Designing a minibinder against a rubrerythrin family protein

The target is a rubrerythrin family protein from Bacillota.

Target sequence: MLSGGVKMFTDFNKFIMDLQTAINGESEAIEFYNKLLEIAPCEEARDFIRHIRDDEMKHYRMFTQLYISLCGRPPVVMEPQVRVTEFCRDVKKAVKDELEAAELYRSMLLSTTNMRIRDIMFETMTDEMEHATRLTFIYSMSDCHEPECETGTN

Starting binder sequence: MEELYERLFDDFLEFFEENRDNSEAPVLLVKRAKRMVRLFLIHAYFIYLFKLSKSSSPEEREEVKREYLEELESIGRRFSRLFERLRS

Computed backbone of the complex, before any changes:
């Protein structure tokens, strides 16, 4: 409530809403990667995915602690409803989700002058960018192919 | 993805200029710069591996390798200039 704390944010309420979105997304990502590990085609892919999942667990803890510090209460996080059934399609989805997360974290970074929060958002943003790169490589090495539009036989 | 990398670098430069006089910023700025170097190098490396896996001849592999080395030199020059500015 103090003016100094509020003035460190372009829009404090928007930051809290974005932080809640980030927490929900990280919770979903953890479940997604746990399920993706179950259908990964080789140990190299599993090693990358395991590392990525562990980073998402770190992000979840960091964001939850930040939320508590700003709001004075834990966030409400619903049980994720995540479906993973087809490795190539779901890895491709993961690349997009990681880049969307990186952009969200970038916008959160730019919305505050709090150095501690900016460091958190910078670390997590760059983690998500690295994840997108590694997932793209996994996609290419897993002999995945773009499906033909609607009528393809491949 | 390449666009986000350029935005990341530009955002960092803007933050650096805005905080040139902040005595608490230098350690964090160096930490962030090192993290960016690592990120750019990882990205370049995996692009190289992808292109190499698609190469079907020694000539193609050599061109892919040359492109990768050029990218590494570009990253090196870009971040060398950045680190010089951070030290001054």
């Amino acid at each position: 409530m103090l003016s100094g704390g509020v003035k460190m944010f372009t829009d404090f309420n928007k930051f809290i809403m974005d932080l809640q979105t980030a927490i929900n997304g990280e919770s979903e990502a953890i479940e997604f990667y746990n399920k993706l590990l179950e259908i990964a085609p080789c140990e190299e892919a599993r090693d990358f995915i395991r590392h990525i999942r562990d980073d998402e667990m770190k992000h979840y803890r960091m964001f939850t602690q930040l939320y508590i510090s700003l709001c004075g209460r834990p966030p409400v996080v619903m049980e994720p409803q995540v479906r993973v059934t087809e490795f190539c399609r779901d890895v491709k989805k993961a690349v997009k989700d990681e880049l969307e997360a990186a952009e969200l974290y970038r916008s959160m970074l730019l919305s505050t002058t709090n150095m501690r929060i900016r460091d958190i958002m910078f670390e997590t943003m760059t983690d998500e960018m690295e994840h997108a790169t590694r997932l793209t490589f996994i996609y290419s090495m897993s002999d995945c192919h773009e499906p033909e539009c609607e009528t393809g036989t491949n | 993805m390449e666009e986000l990398y350029e935005r990341l670098f530009d955002d960092f430069l803007e933050f650096f200029e805005e905080n040139r006089d902040n005595s608490e910023a230098p350690v964090l700025l160096v930490k962030r710069a090192k993290r960016m170097v690592r990120l750019f190098l990882i990205h370049a490396y995996f692009i190289y591996l992808f292109k190499l896996s698609k190469s079907s001849s020694p000539e193609e592999r050599e061109e892919v390798k040359r492109e990768y080395l050029e990218e590494l030199e570009s990253i090196g020059r870009r971040f060398s200039r950045l680190f010089e500015r951070l030290r001054s």

All structures and binding changes are computed rather than measured, and reflect how a structure prediction model rates each design's interface.

Problem: Binder Tyr5 sits in helix 1. What does Y5W do to the starting design?

Solution: It is predicted to be very harmful. Tyrosine rests against target Met129, whereas with tryptophan the binder cannot be placed reliably. The larger ring may not fit. The starting design stays.

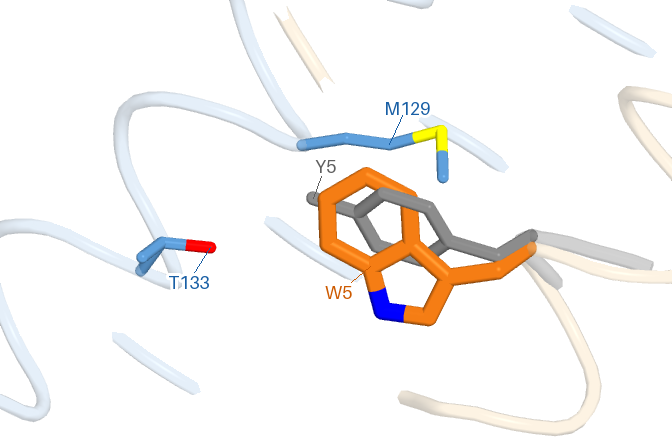
Y5W beside target Met129 and Thr133, with the old side chain gray, the new one orange and target residues blue. Here and below, any dashes link polar atoms that lie close in one sampled model; the text follows the consensus of the predictions, so the two can differ.

Problem: How does R7Q, also in helix 1, compare with the start?

Solution: It outperforms the start in silico and becomes the best design so far. Arginine forms a salt bridge with target Glu103 but lies against the positively charged target Arg106. Neutral glutamine loses the bridge and still touches Arg106, so relief from repulsion seems to outweigh the loss. Binder Leu4 also gains contact with target Met125.

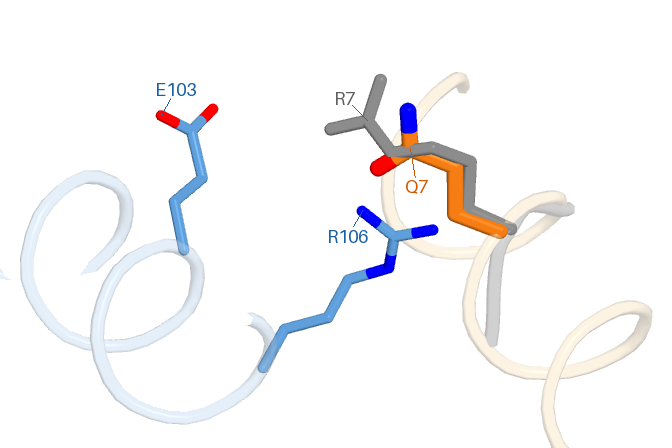
R7Q with target Glu103 and Arg106.

Problem: With Gln7 carried forward, what does R32Y do in helix 2?

Solution: It is predicted to be harmless, leaving performance about level, and is not kept. Like arginine, tyrosine touches target Phe122. It also contacts target Asp119 and hydrogen bonds to the backbone of target Arg118 and Asp119, yet these additions bring no clear benefit.

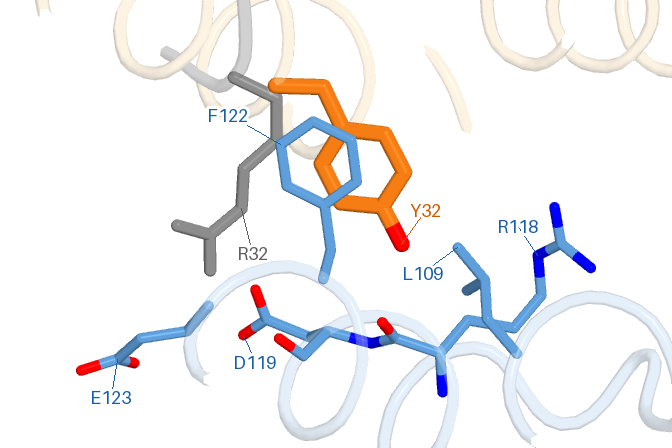
R32Y near target Arg118, Asp119 and Phe122.

Problem: What follows from R35L in helix 2?

Solution: The design underperforms badly in silico and is dropped. Binder Arg35 lies along target Phe122, Glu123 and Thr126, hydrogen bonds to Thr126 and the Glu123 backbone, and forms a salt bridge with target Asp127. Leucine's side chain can make none of these polar links, which may be why no reliable complex emerges.

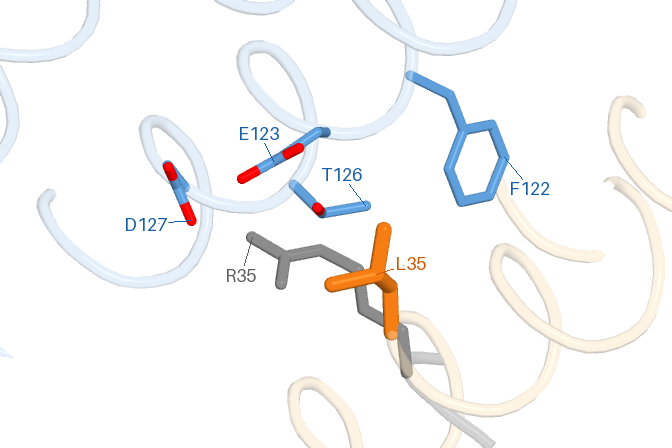
R35L with target Phe122, Glu123, Thr126 and Asp127.

Problem: Farther along helix 2, how does F46M fare?

Solution: This change is predicted to be harmful, so phenylalanine stays. Its ring meets target Phe48, Thr133, Arg134 and Phe137. Methionine keeps all but Arg134, while binder Leu4 and Leu8 lose touch with target Met125. A slender, flexible chain may fill this partly aromatic patch less well.

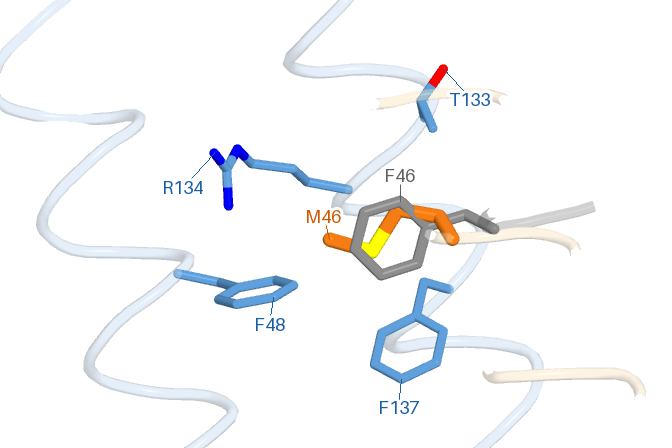
F46M among target Phe48, Thr133, Arg134 and Phe137.

Problem: M1S+D11P+I42L alters the binder's N-terminus, helix 1 and helix 2. What is the result?

Solution: The combination is predicted to be very harmful and is discarded. Ser1 gives up methionine's contacts with target Leu99 and Ala132. Pro11 touches target Arg106 but loses aspartate's salt bridge to it, and proline tends to disrupt helices. Leu42 meets target Glu130 as isoleucine does. The first two changes are plausible causes, but neither is tested alone.

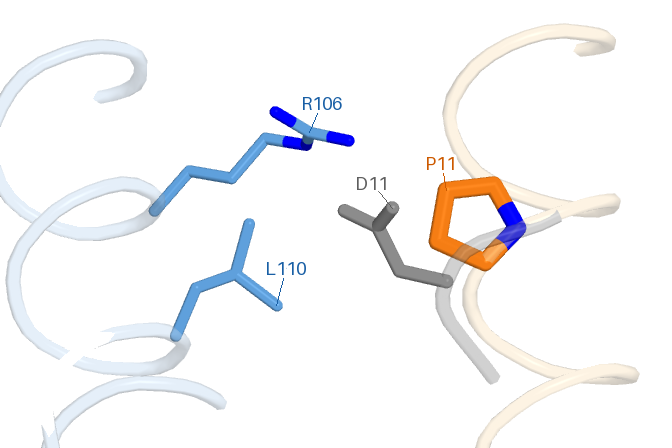
D11P beside target Arg106 and Leu110.

Problem: What happens with L4Y+Q7E+L28N, which spans both interface helices?

Solution: In silico it underperforms by a wide margin and is set aside. In the best design so far, binder Leu4 touches target Met125 and Met129, binder Gln7 touches target Arg106, and binder Leu28 touches target Asp119. The new side chains are more polar, but without a dependable model of the complex the cause remains open.

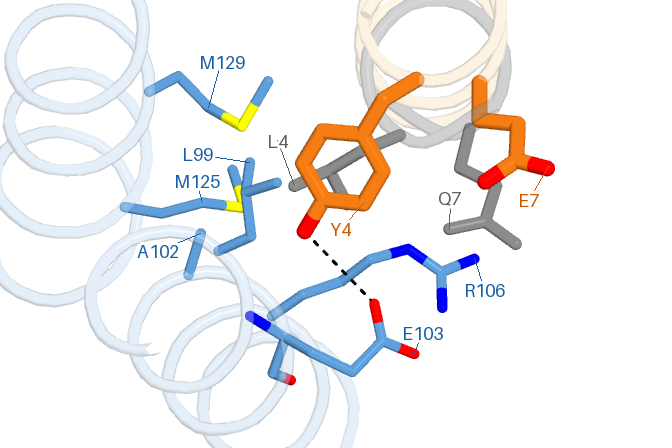
L4Y and Q7E near target Glu103, Arg106, Met125 and Met129.

Problem: How does L8A+F15Y+R35N, in the same two helices, compare?

Solution: It is predicted to be strongly harmful and is not adopted. Binder Leu8 reaches target Phe122, Met125, Thr126 and Met129, while alanine reaches only Met129. Binder Tyr15 keeps phenylalanine's contact with target Met115 but loses Arg118. Of arginine's network, binder Asn35 retains only a hydrogen bond to target Thr126. Shortening two well-connected side chains probably matters, though their shares cannot be separated.

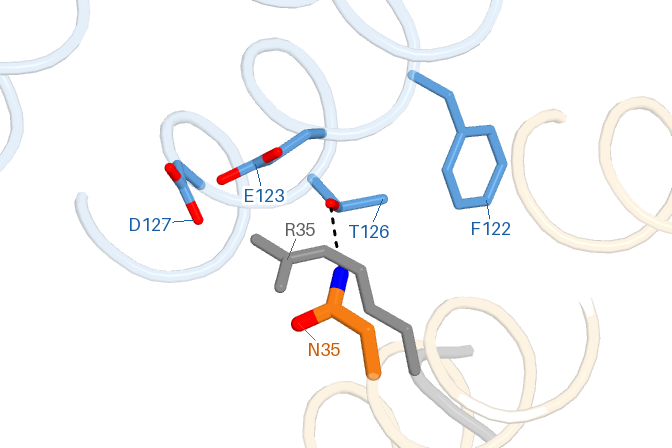
R35N with target Phe122, Glu123, Thr126 and Asp127.

Problem: What does M1W do at the binder's N-terminus?

Solution: The design greatly underperforms in silico, so Met1 remains. Methionine nestles against target Leu99 and Ala132, and with tryptophan the binder's position becomes uncertain. A flexible nonpolar chain may suit this spot better than a broad, rigid ring.

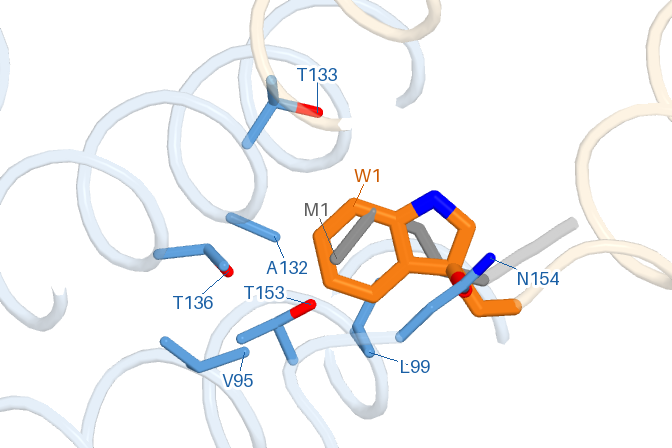
M1W near target Leu99, Ala132 and Thr133.

Problem: What is the effect of R38G in helix 2?

Solution: It is predicted to be very harmful, and Arg38 is retained. Although close to the like charge of target Arg134, this arginine forms a salt bridge with target Glu130. Glycine makes no lasting contact. Both the missing bridge and glycine's tendency to loosen helices could contribute.

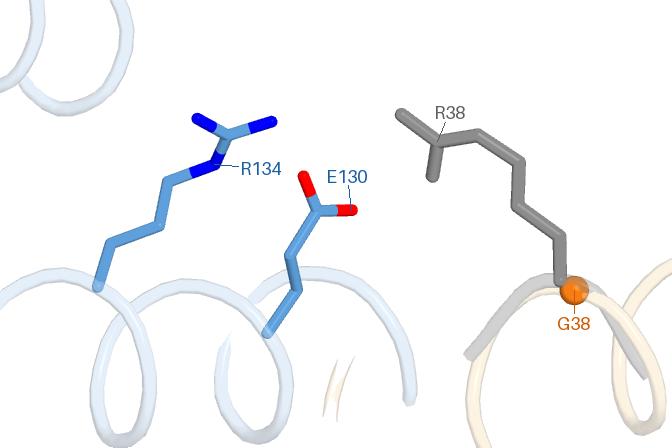
R38G beside target Glu130 and Arg134.

Problem: How does the binder respond to R35Q in helix 2?

Solution: It underperforms severely in silico, so Arg35 stays. Glutamine touches only target Phe122, without arginine's hydrogen bonds or its bridge to target Asp127. Together with the leucine and asparagine designs, this suggests that the site needs both reach and positive charge.

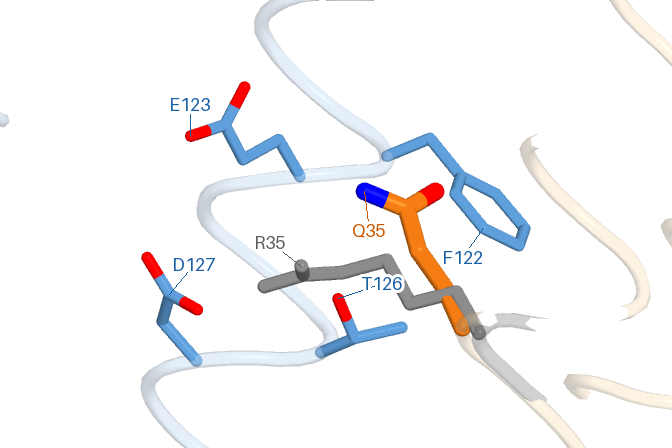
R35Q with target Phe122, Glu123, Thr126 and Asp127.

Problem: What comes of L4F in helix 1?

Solution: The change is predicted to be highly harmful and is left out. Phenylalanine keeps leucine's contacts with target Met125 and Met129 and adds target Ala102, Glu103 and Arg106. Elsewhere, binder His43 loses its hydrogen bond to target Thr133, and binder Phe46 loses target Arg134. The ring may shift the whole binder, a reading that also fits the earlier design containing Tyr4.

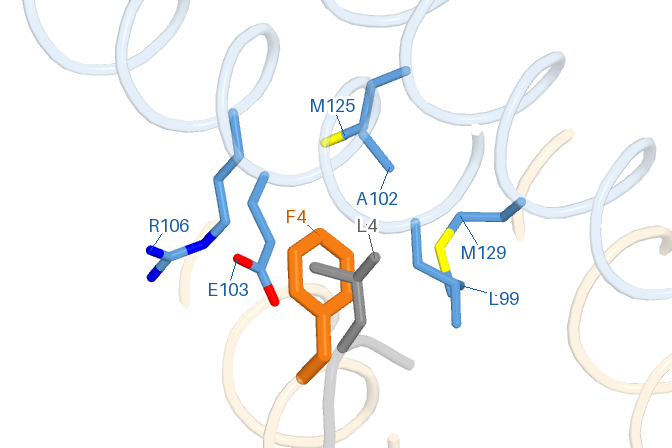
L4F among target Ala102, Glu103, Arg106, Met125 and Met129.

Problem: What does F15Y, in helix 1, do by itself?

Solution: It is predicted to be helpful and joins Gln7 in the best design so far. Phenylalanine touches target Met115 and Arg118, and tyrosine only Arg118, so the contacts do not explain the gain. The result does suggest that the earlier triple change suffers from L8A, R35N or the combination.

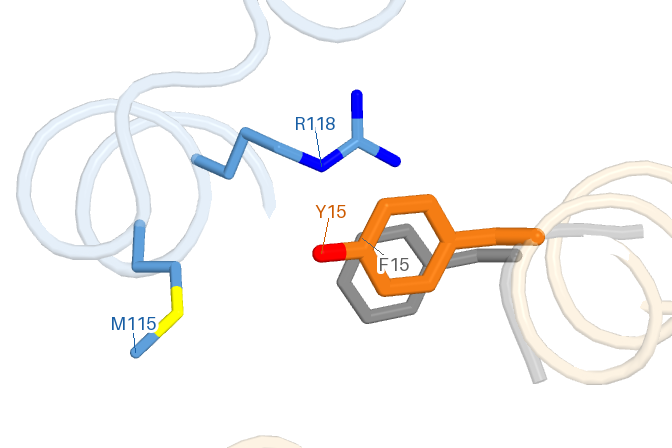
F15Y beside target Met115 and Arg118.

Problem: On this background, how does Y5K+L8F+F50I fare across helices 1 and 2?

Solution: It underperforms in silico and is not carried forward. In the best design so far, binder Tyr5 touches target Met129 and hydrogen bonds to target Thr133, whereas lysine only grazes Met129. Binder Phe8 gains target Arg106 but loses Phe122 and Thr126. Binder Ile50 keeps target Ser140 and adds Thr136 and Phe137. The hydrogen bond from binder His43 to target Thr133 also disappears. The losses may outweigh the gains, but no single change can be blamed.

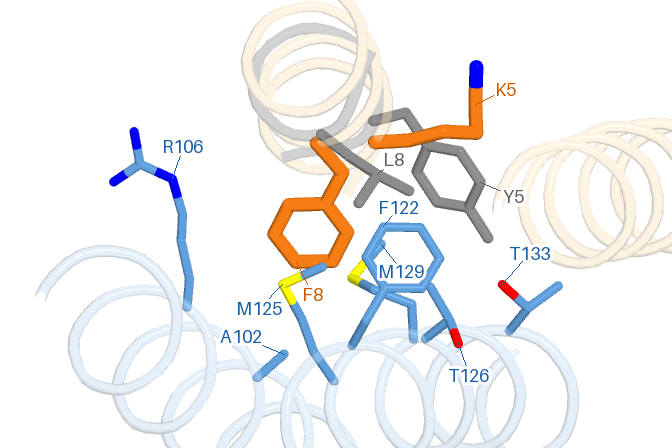
Y5K and L8F near target Arg106, Phe122, Thr126, Met129 and Thr133.

Problem: What results from R32E+F46L+F50V, all in helix 2?

Solution: This design outperforms the best design so far in silico, and all three changes are kept. Binder Glu32 still touches target Phe122 and turns a like-charge encounter with target Arg118 into a salt bridge. Binder Leu46 preserves phenylalanine's contacts, including the one with target Arg134 that methionine loses. Binder Val50 keeps target Ser140 and adds Phe137. The charge reversal is an appealing explanation, but no design isolates it.

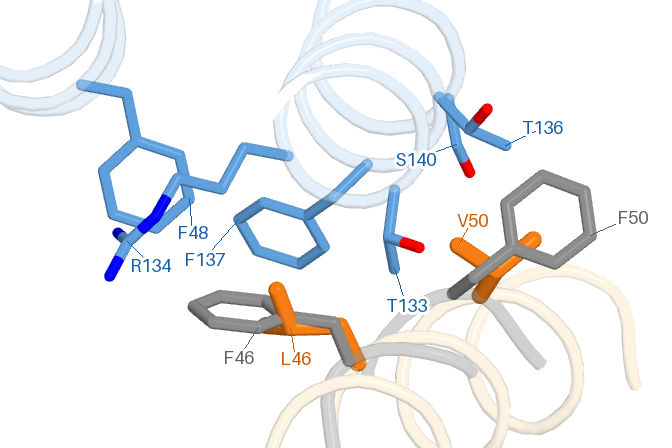
F46L and F50V among target Phe48, Thr133, Arg134, Phe137 and Ser140.

The best design overall carries R7Q+F15Y+R32E+F46L+F50V. It far outperforms the start in silico, and its interface is predicted with confidence.

Final binder sequence: MEELYEQLFDDFLEYFEENRDNSEAPVLLVKEAKRMVRLFLIHAYLIYLVKLSKSSSPEEREEVKREYLEELESIGRRFSRLFERLRS

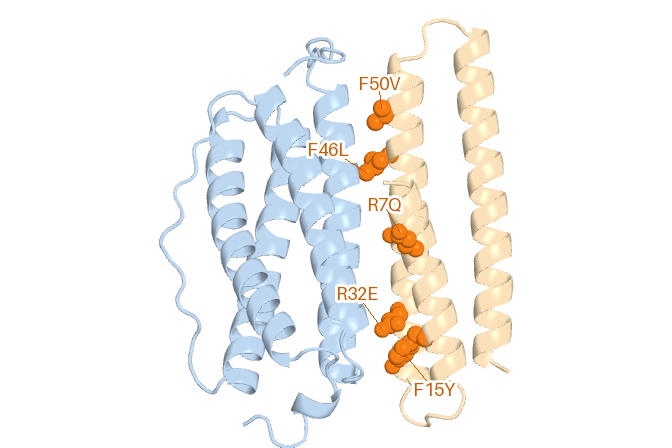
The final complex, with the target pale blue, the binder pale orange and side chains that differ from the start as orange spheres.

Against this target, the predictions favor two helices that combine nonpolar contacts with matched charges. At the binder's N-terminal end, they favor Met1 against target Leu99 and Ala132, and leucines at 4 and 8 with Tyr5 over the patch formed by target Phe122, Met125 and Met129. Neutral Gln7 is preferred to arginine beside target Arg106, and Tyr15 to phenylalanine beside target Arg118.

In helix 2, the clearest preferences are for binder Arg35 and Arg38, paired with target Asp127 and Glu130. The best model also pairs binder Asp11, Lys31 and Glu32 with target Arg106, Asp119 and Arg118, respectively, and keeps binder His43 hydrogen bonded to target Thr133. Branched nonpolar side chains at binder positions 46 and 50 suit the area around target Phe137, though their support comes only in combination with Glu32.

The predictions argue against bulkier rings at binder positions 1, 4 and 5, methionine at 46, and giving up the arginine at 35 or 38. Less certainly, they also disfavor proline at 11 and resizing Leu8. Extra contacts at one position do not ensure better predicted binding, especially when others are lost elsewhere.